# Substitutions in an antibody Fv against a Leuconostoc N-acetyltransferase

The target is an N-acetyltransferase from Leuconostoc, or possibly one domain of it.

Target sequence: MDFQHEPGRYFLEADGKRLAEITYTTINDGQTYAINSTIVDPALRGQGVAAALLDAVVDEARANGMTVHPICSYARKAFFNQPDKYQEIQYKP

Starting Fv: VH: QVQLVQSGAEVKKPGASVKVSCKAFGYEFTFHFMHWVRQAPGQGLEWVGWILPESGETNYAQKFQGRVTMTRDTSISTAYMELSRLRSDDTAVYYCARPKEFDYAFDIWGQGTMVTVSS VL: DIQMTQSPSSVSASVGDRVTIACRASESISFFLNWYQQRPGKAPQLLIYAANHLASGVPSRFSGSGSGTDFTLTINSLQPEDFATYYCQQYDNQLYTFGGGTKLEIK

In silico complex, binder last:
Amino acid sequence: MDFQHEPGRYFLEADGKRLAEITYTTINDGQTYAINSTIVDPALRGQGVAAALLDAVVDEARANGMTVHPICSYARKAFFNQPDKYQEIQYKP
Amino acid sequence: QVQLVQSGAEVKKPGASVKVSCKAFGYEFTFHFMHWVRQAPGQGLEWVGWILPESGETNYAQKFQGRVTMTRDTSISTAYMELSRLRSDDTAVYYCARPKEFDYAFDIWGQGTMVTVSS
Amino acid sequence: DIQMTQSPSSVSASVGDRVTIACRASESISFFLNWYQQRPGKAPQLLIYAANHLASGVPSRFSGSGSGTDFTLTINSLQPEDFATYYCQQYDNQLYTFGGGTKLEIK
């Protein structure tokens, strides 16, 4: 799934309408992405869009040698439920 | 089933502090943000901030930065909002509210706590 | 720094009327808008989420529309319980800005 990207945001847009996005900020002296929100239009829910948005941020963090701090409810649940996938990149203060 | 129950009304003098509690029932307290929203008499709704109960992380509206402190006790599923250096225009009903995933709509609200600041 | 402007600030109407309430954002917020109903002396209740989706248990006489900067809430065939104050709320900038409210009064 191809998301559009700008600093601190991955998003899906169709017909000029932003239908889904994930936002993140840099913390821990530039070493960690904090995932602050995940938005998904009700019409797109249940299709793996939120998981794909999360994976886009996590893959970027991994490529940059960074860790990830899940703040928003979706990201926290995903990290809690899938430790094999996310434990190695999870920020541990 | 799911509900938020807040502490009772408070009357305070200018310069004092107030601490309002919000007890959560019927859901996993630590997985959801808890927001605080206030409403002065006859006025609209004003967002105060949120706390993430698992970590204790907070985010406050700029207007309240330096005067508000949000805390929680996860063992009793209770969030707290403390507002210090009270003034008369802090007189309001203070609500706690839980957001939905993905659209951040506040689907569950506490009953509100009236805080009156008067000389 | 998104400002939300509601209009009108109040409206008088009769049971059975159709009422439209407007909410305008100072910049585009896509569909990231929610509506709340607040009856006198009560906490707000979620009415519409994501601009046009009814919250659980909300009657079909309520509908939401709009995108970008201009949004409307429509109530068809007003009932006595609909006389309340209505607030829009945006969630695009993570600071959760509310509109100023629209009070719907019985004529």

The site spans strand residues K17–L19, E21, N36–V40, H69 and P70, helical residues P42, S73, Y74, R76 and K77, and loop residues D41, R45, I71 and C72. Target residues have no prefix, while binder residues carry H: (heavy) or L: (light) and are numbered sequentially along each chain.

All structures are predicted, and every outcome is computed from their interfaces rather than measured. Each step makes one substitution in the template, the best design so far, and is judged against it.

## 1. H:E57L

H:E57L in CDR-H2 ranks worse than the starting template. The glutamate rests against H69 and hydrogen-bonds to it, whereas the leucine variant cannot be placed reliably on the target. Leucine's side chain cannot form that bond, which may explain the loss.

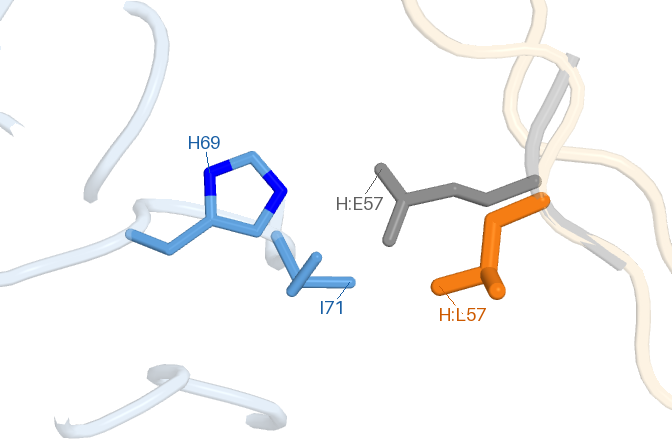
H:E57L is shown with the old side chain in gray, the new one in orange, and target residues H69 and I71 in blue. In every panel, a dashed line is a polar contact in that particular model; the text follows the consensus of the predictions, so the two can differ.

## 2. H:Y104L

H:Y104L in CDR-H3 is computed to be unfavorable and is dropped. The tyrosine lies along S37, T38 and I39 and hydrogen-bonds to the T38 backbone. With leucine, the binding arrangement is uncertain, suggesting that this strand needs the ring's broad surface, its hydroxyl, or both.

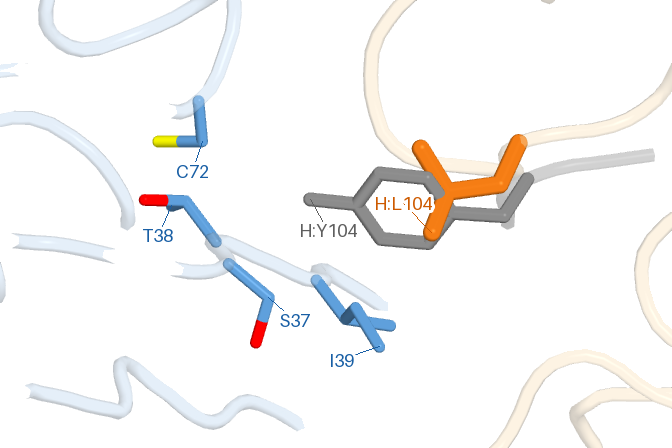
H:Y104L is shown with S37, T38, I39 and C72.

## 3. H:W50Y

H:W50Y in CDR-H2 ranks about the same, so the template stands. Tryptophan only grazes I71, and tyrosine has no consistent target contact, as expected of a peripheral position. Elsewhere, L:S30 gains packing against R18, while H:E101 loses its bond to the Y74 backbone and H:Y104 its packing against T38.

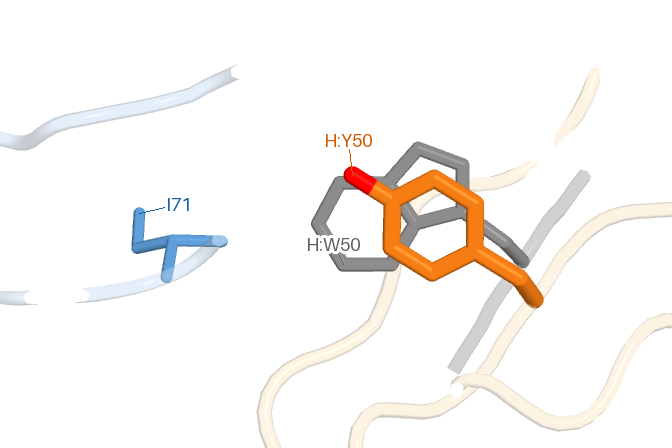
H:W50Y appears with I71.

## 4. H:F102L

H:F102L in CDR-H3 is computed to be neutral and is not kept. Phenylalanine touches target residues T38, V40, R45, A50 and Y74. Leucine retains all but A50, and its main chain hydrogen-bonds to R45 and the V40 backbone. These bonds may offset the smaller hydrophobic surface.

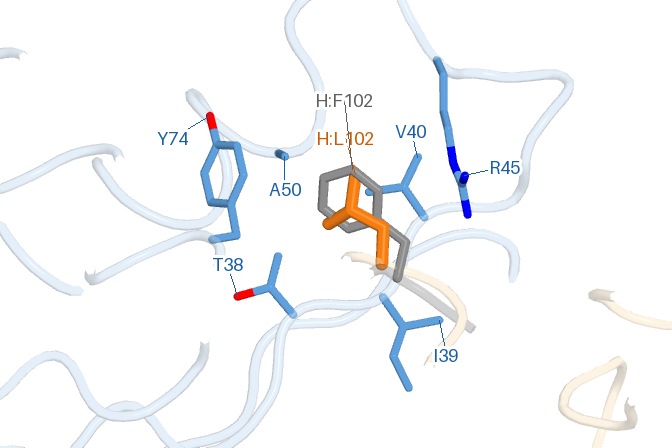
H:F102L is drawn with target residues T38, V40, R45, A50 and Y74.

## 5. H:S55Y

H:S55Y in CDR-H2 ranks better and enters the template. Serine makes no lasting contact, but the longer tyrosine reaches H69. This aromatic packing probably outweighs the accompanying losses: H:E57 packing against H69, H:Y104 packing against S37, and the bond from H:E101 to the Y74 backbone.

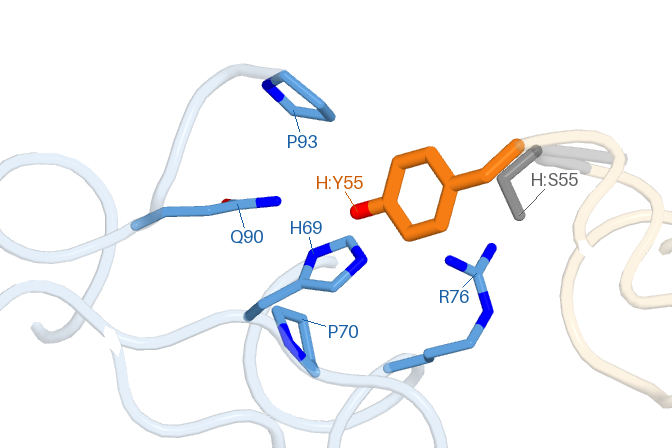
H:S55Y is shown with H69, P70 and R76.

## 6. H:E28A

H:E28A in CDR-H1 is computed to be favorable and is carried forward. Neither residue consistently touches the target, so contacts do not explain the gain. Removing a negative charge could have a longer-range effect, but that is conjecture.

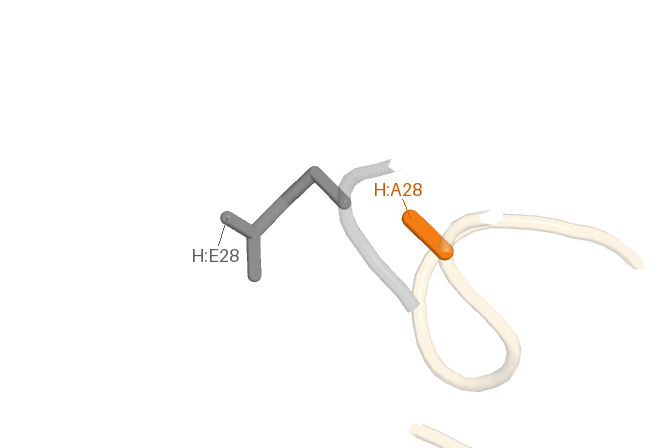
H:E28A is shown with no target residue near enough to draw.

## 7. H:P99L

With H:P99L in CDR-H3, the design ranks far better and becomes the template. Neither proline nor leucine engages the target steadily, but other contacts shift. H:F31 and H:E101 now meet S73, and the H:F102 backbone hydrogen-bonds to R45. Meanwhile, H:Y55 loses contact with I71, and H:E101 gives up its Y74 packing and K77 salt bridge. Proline restricts backbone geometry, so replacing it may let the loop settle into a better fit.

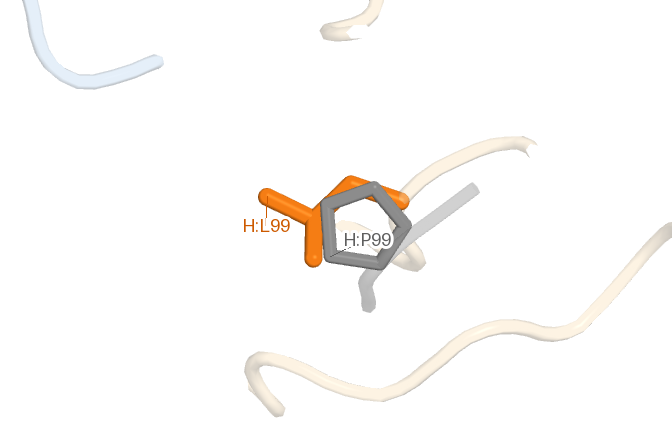
H:P99L appears without target residues, as none lies close enough.

## 8. H:F33W

H:F33W in CDR-H1 is computed to be strongly unfavorable and is discarded. Both rings contact I71, and tryptophan adds a hydrogen bond to its backbone. Salt bridges form from H:E101 to K77 and from L:D92 to R18, and L:F32 meets E21, while L:Y91 leaves S37. These changes, mostly gains, do not account for the result; the larger indole may be hard to accommodate.

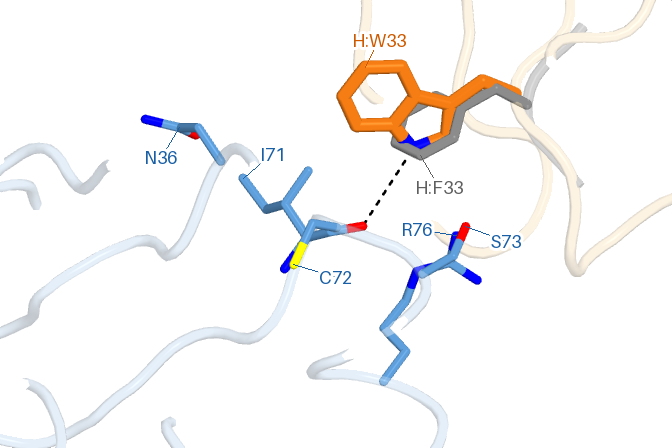
H:F33W is shown with N36, I71, C72, S73 and R76.

## 9. L:A50K

L:A50K in CDR-L2 ranks far worse, and alanine stays. Its methyl group sits against P42, whereas the lysine variant yields no dependable model of the complex. A long, charged side chain probably fits poorly at this close, nonpolar contact.

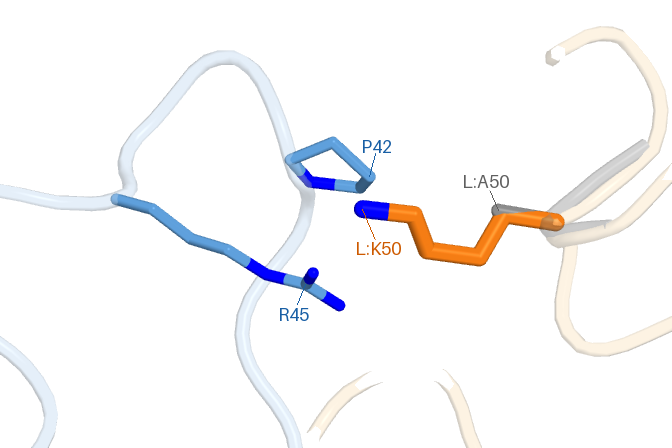
L:A50K, overlaid on the template's pose, is shown with P42 and R45.

## 10. L:F32L

L:F32L in CDR-L1 is computed to be favorable and joins the template. Leucine preserves the phenylalanine's contact with I39. L:D92 gains a salt bridge to R18 but also approaches the like-charged E21, and L:Y91 loses contact with S37. The smaller aliphatic side chain may suit I39 while leaving its neighbors more room.

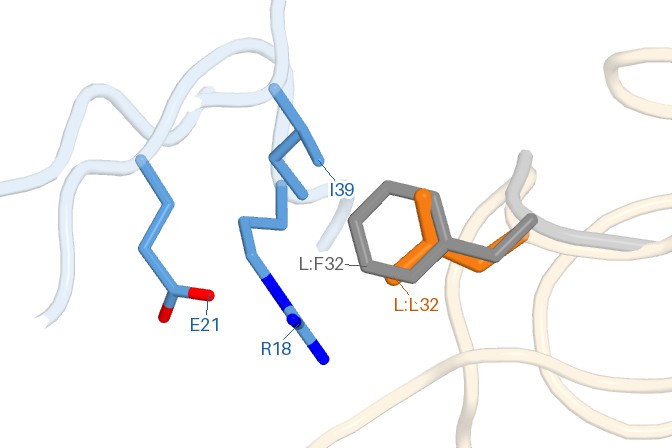
L:F32L is drawn with R18, E21 and I39.

## 11. H:F102M

H:F102M in CDR-H3 leaves the ranking essentially unchanged and is not adopted. In this template, phenylalanine lies against S73, Y74 and K77. Methionine contacts V40 and Y74 and keeps the backbone hydrogen bond to R45. Together with step 4, this suggests that hydrophobic bulk is sufficient here, with or without a ring.

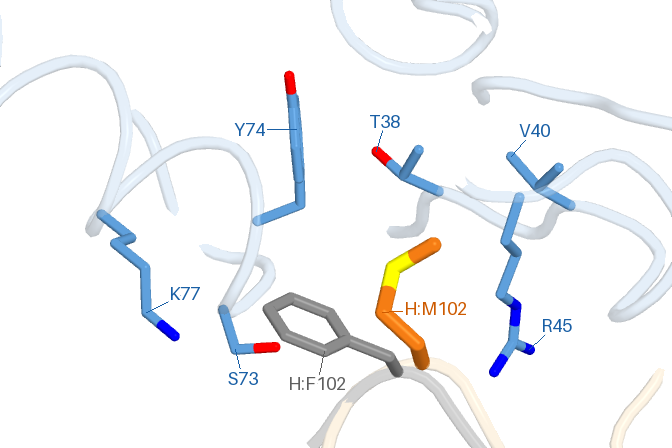
H:F102M appears with V40, R45, S73, Y74 and K77.

## 12. L:H53Y

L:H53Y in CDR-L2 ranks about level with the template, which keeps histidine. Either ring rests on P42, and the tyrosine hydroxyl finds no new partner, which is consistent with an even exchange.

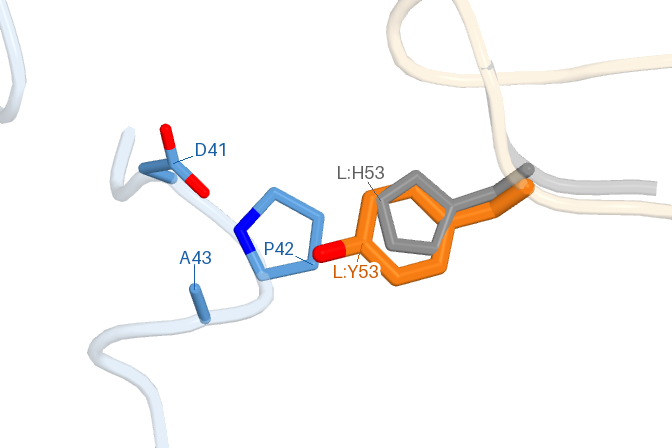
L:H53Y is shown with D41, P42 and A43.

## 13. H:L52H

H:L52H in CDR-H2 ranks far worse and is set aside. Leucine lies against R76; histidine keeps that contact, adds packing against I71 and hydrogen-bonds to the I71 backbone. H:F31 trades packing against S73 for a backbone hydrogen bond, and H:E54 gains packing against R76. H:F102 reaches T38 but loses S73 and its bond to R45. The cost may come from burying a polar ring beside arginine, or from disturbing CDR-H3.

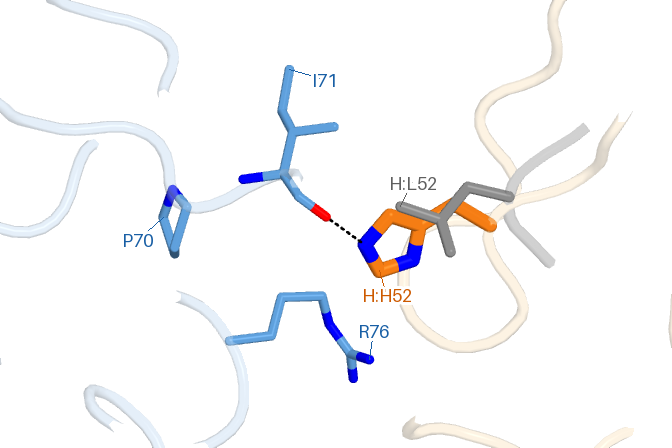
H:L52H is drawn with P70, I71 and R76.

## 14. H:F33W

H:F33W, now made in the template carrying L:F32L, is again computed to be strongly unfavorable, and phenylalanine remains. Both CDR-H1 side chains touch I71, this time without the added hydrogen bond. Contacts offer no explanation, although a penalty in both backgrounds supports a size limit.

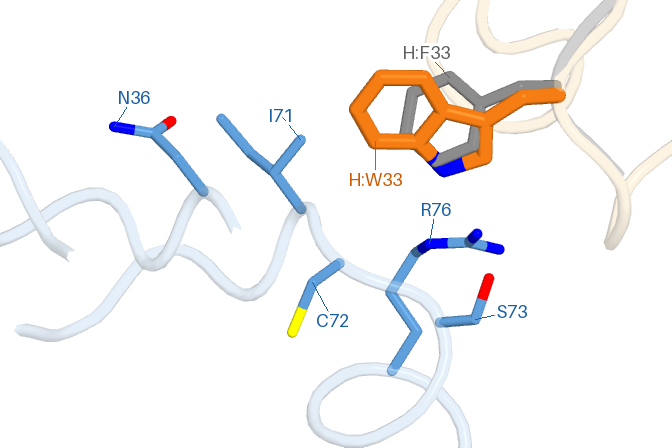
H:F33W appears with N36, I71, C72, S73 and R76.

## 15. L:H53R

L:H53R in CDR-L2 is computed to be neutral, leaving the template as it is. Arginine contacts P42 as histidine does, while H:F102 loses its packing against S73. Since histidine, tyrosine and arginine rank alike, this contact appears to depend little on side-chain chemistry.

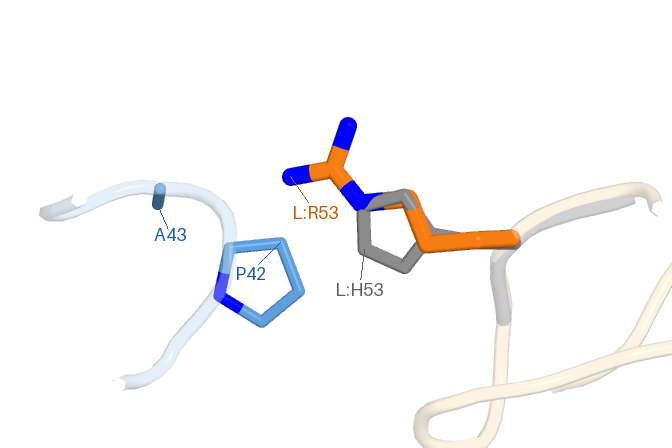
L:H53R is shown with P42 and A43.

## Final design and target preferences

The best design is the template from step 10, which combines H:E28A, H:S55Y, H:P99L and L:F32L. It ranks far better than the start, and its interface is predicted with confidence.

Final Fv: VH: QVQLVQSGAEVKKPGASVKVSCKAFGYAFTFHFMHWVRQAPGQGLEWVGWILPEYGETNYAQKFQGRVTMTRDTSISTAYMELSRLRSDDTAVYYCARLKEFDYAFDIWGQGTMVTVSS VL: DIQMTQSPSSVSASVGDRVTIACRASESISFLLNWYQQRPGKAPQLLIYAANHLASGVPSRFSGSGSGTDFTLTINSLQPEDFATYYCQQYDNQLYTFGGGTKLEIK

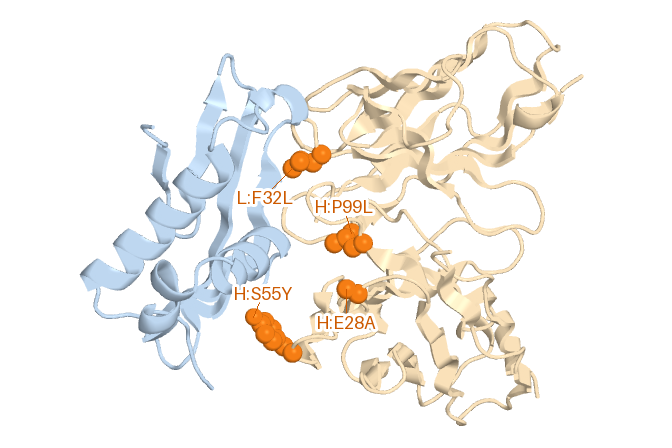
The final complex shows the target in pale blue, the binder in pale orange, and side chains that differ from the start as orange spheres.

Around H69–K77, the predictions favor hydrophobic and aromatic packing flanked by acidic residues. This means phenylalanine at H:33 against I71, leucine at H:52 against R76, and glutamate at H:57 bonding to H69. Tyrosine is preferred to serine at H:55, where in the final model it contacts H69 and R76 and bonds to the P70 backbone. That model also includes packing by H:F31 and L:F31 and salt bridges from H:E54 to R76, H:E101 to K77, H:D103 to R45 and L:D92 to R18, although these positions are untested.

Along T38–P42, the predictions favor tyrosine at H:104, leucine over phenylalanine at L:32, and a small residue such as alanine at L:50. H:102 accepts phenylalanine, leucine or methionine, and L:53 and H:50 tolerate the replacements tried. Away from direct contact, leucine is strongly preferred to proline at H:99, and alanine is preferred to glutamate at H:28.

The changes to avoid for predicted binding are tryptophan's extra bulk at H:33, a polar ring at H:52, a long charged side chain at L:50, and leucine in place of the hydrogen-bonding residues at H:57 and H:104.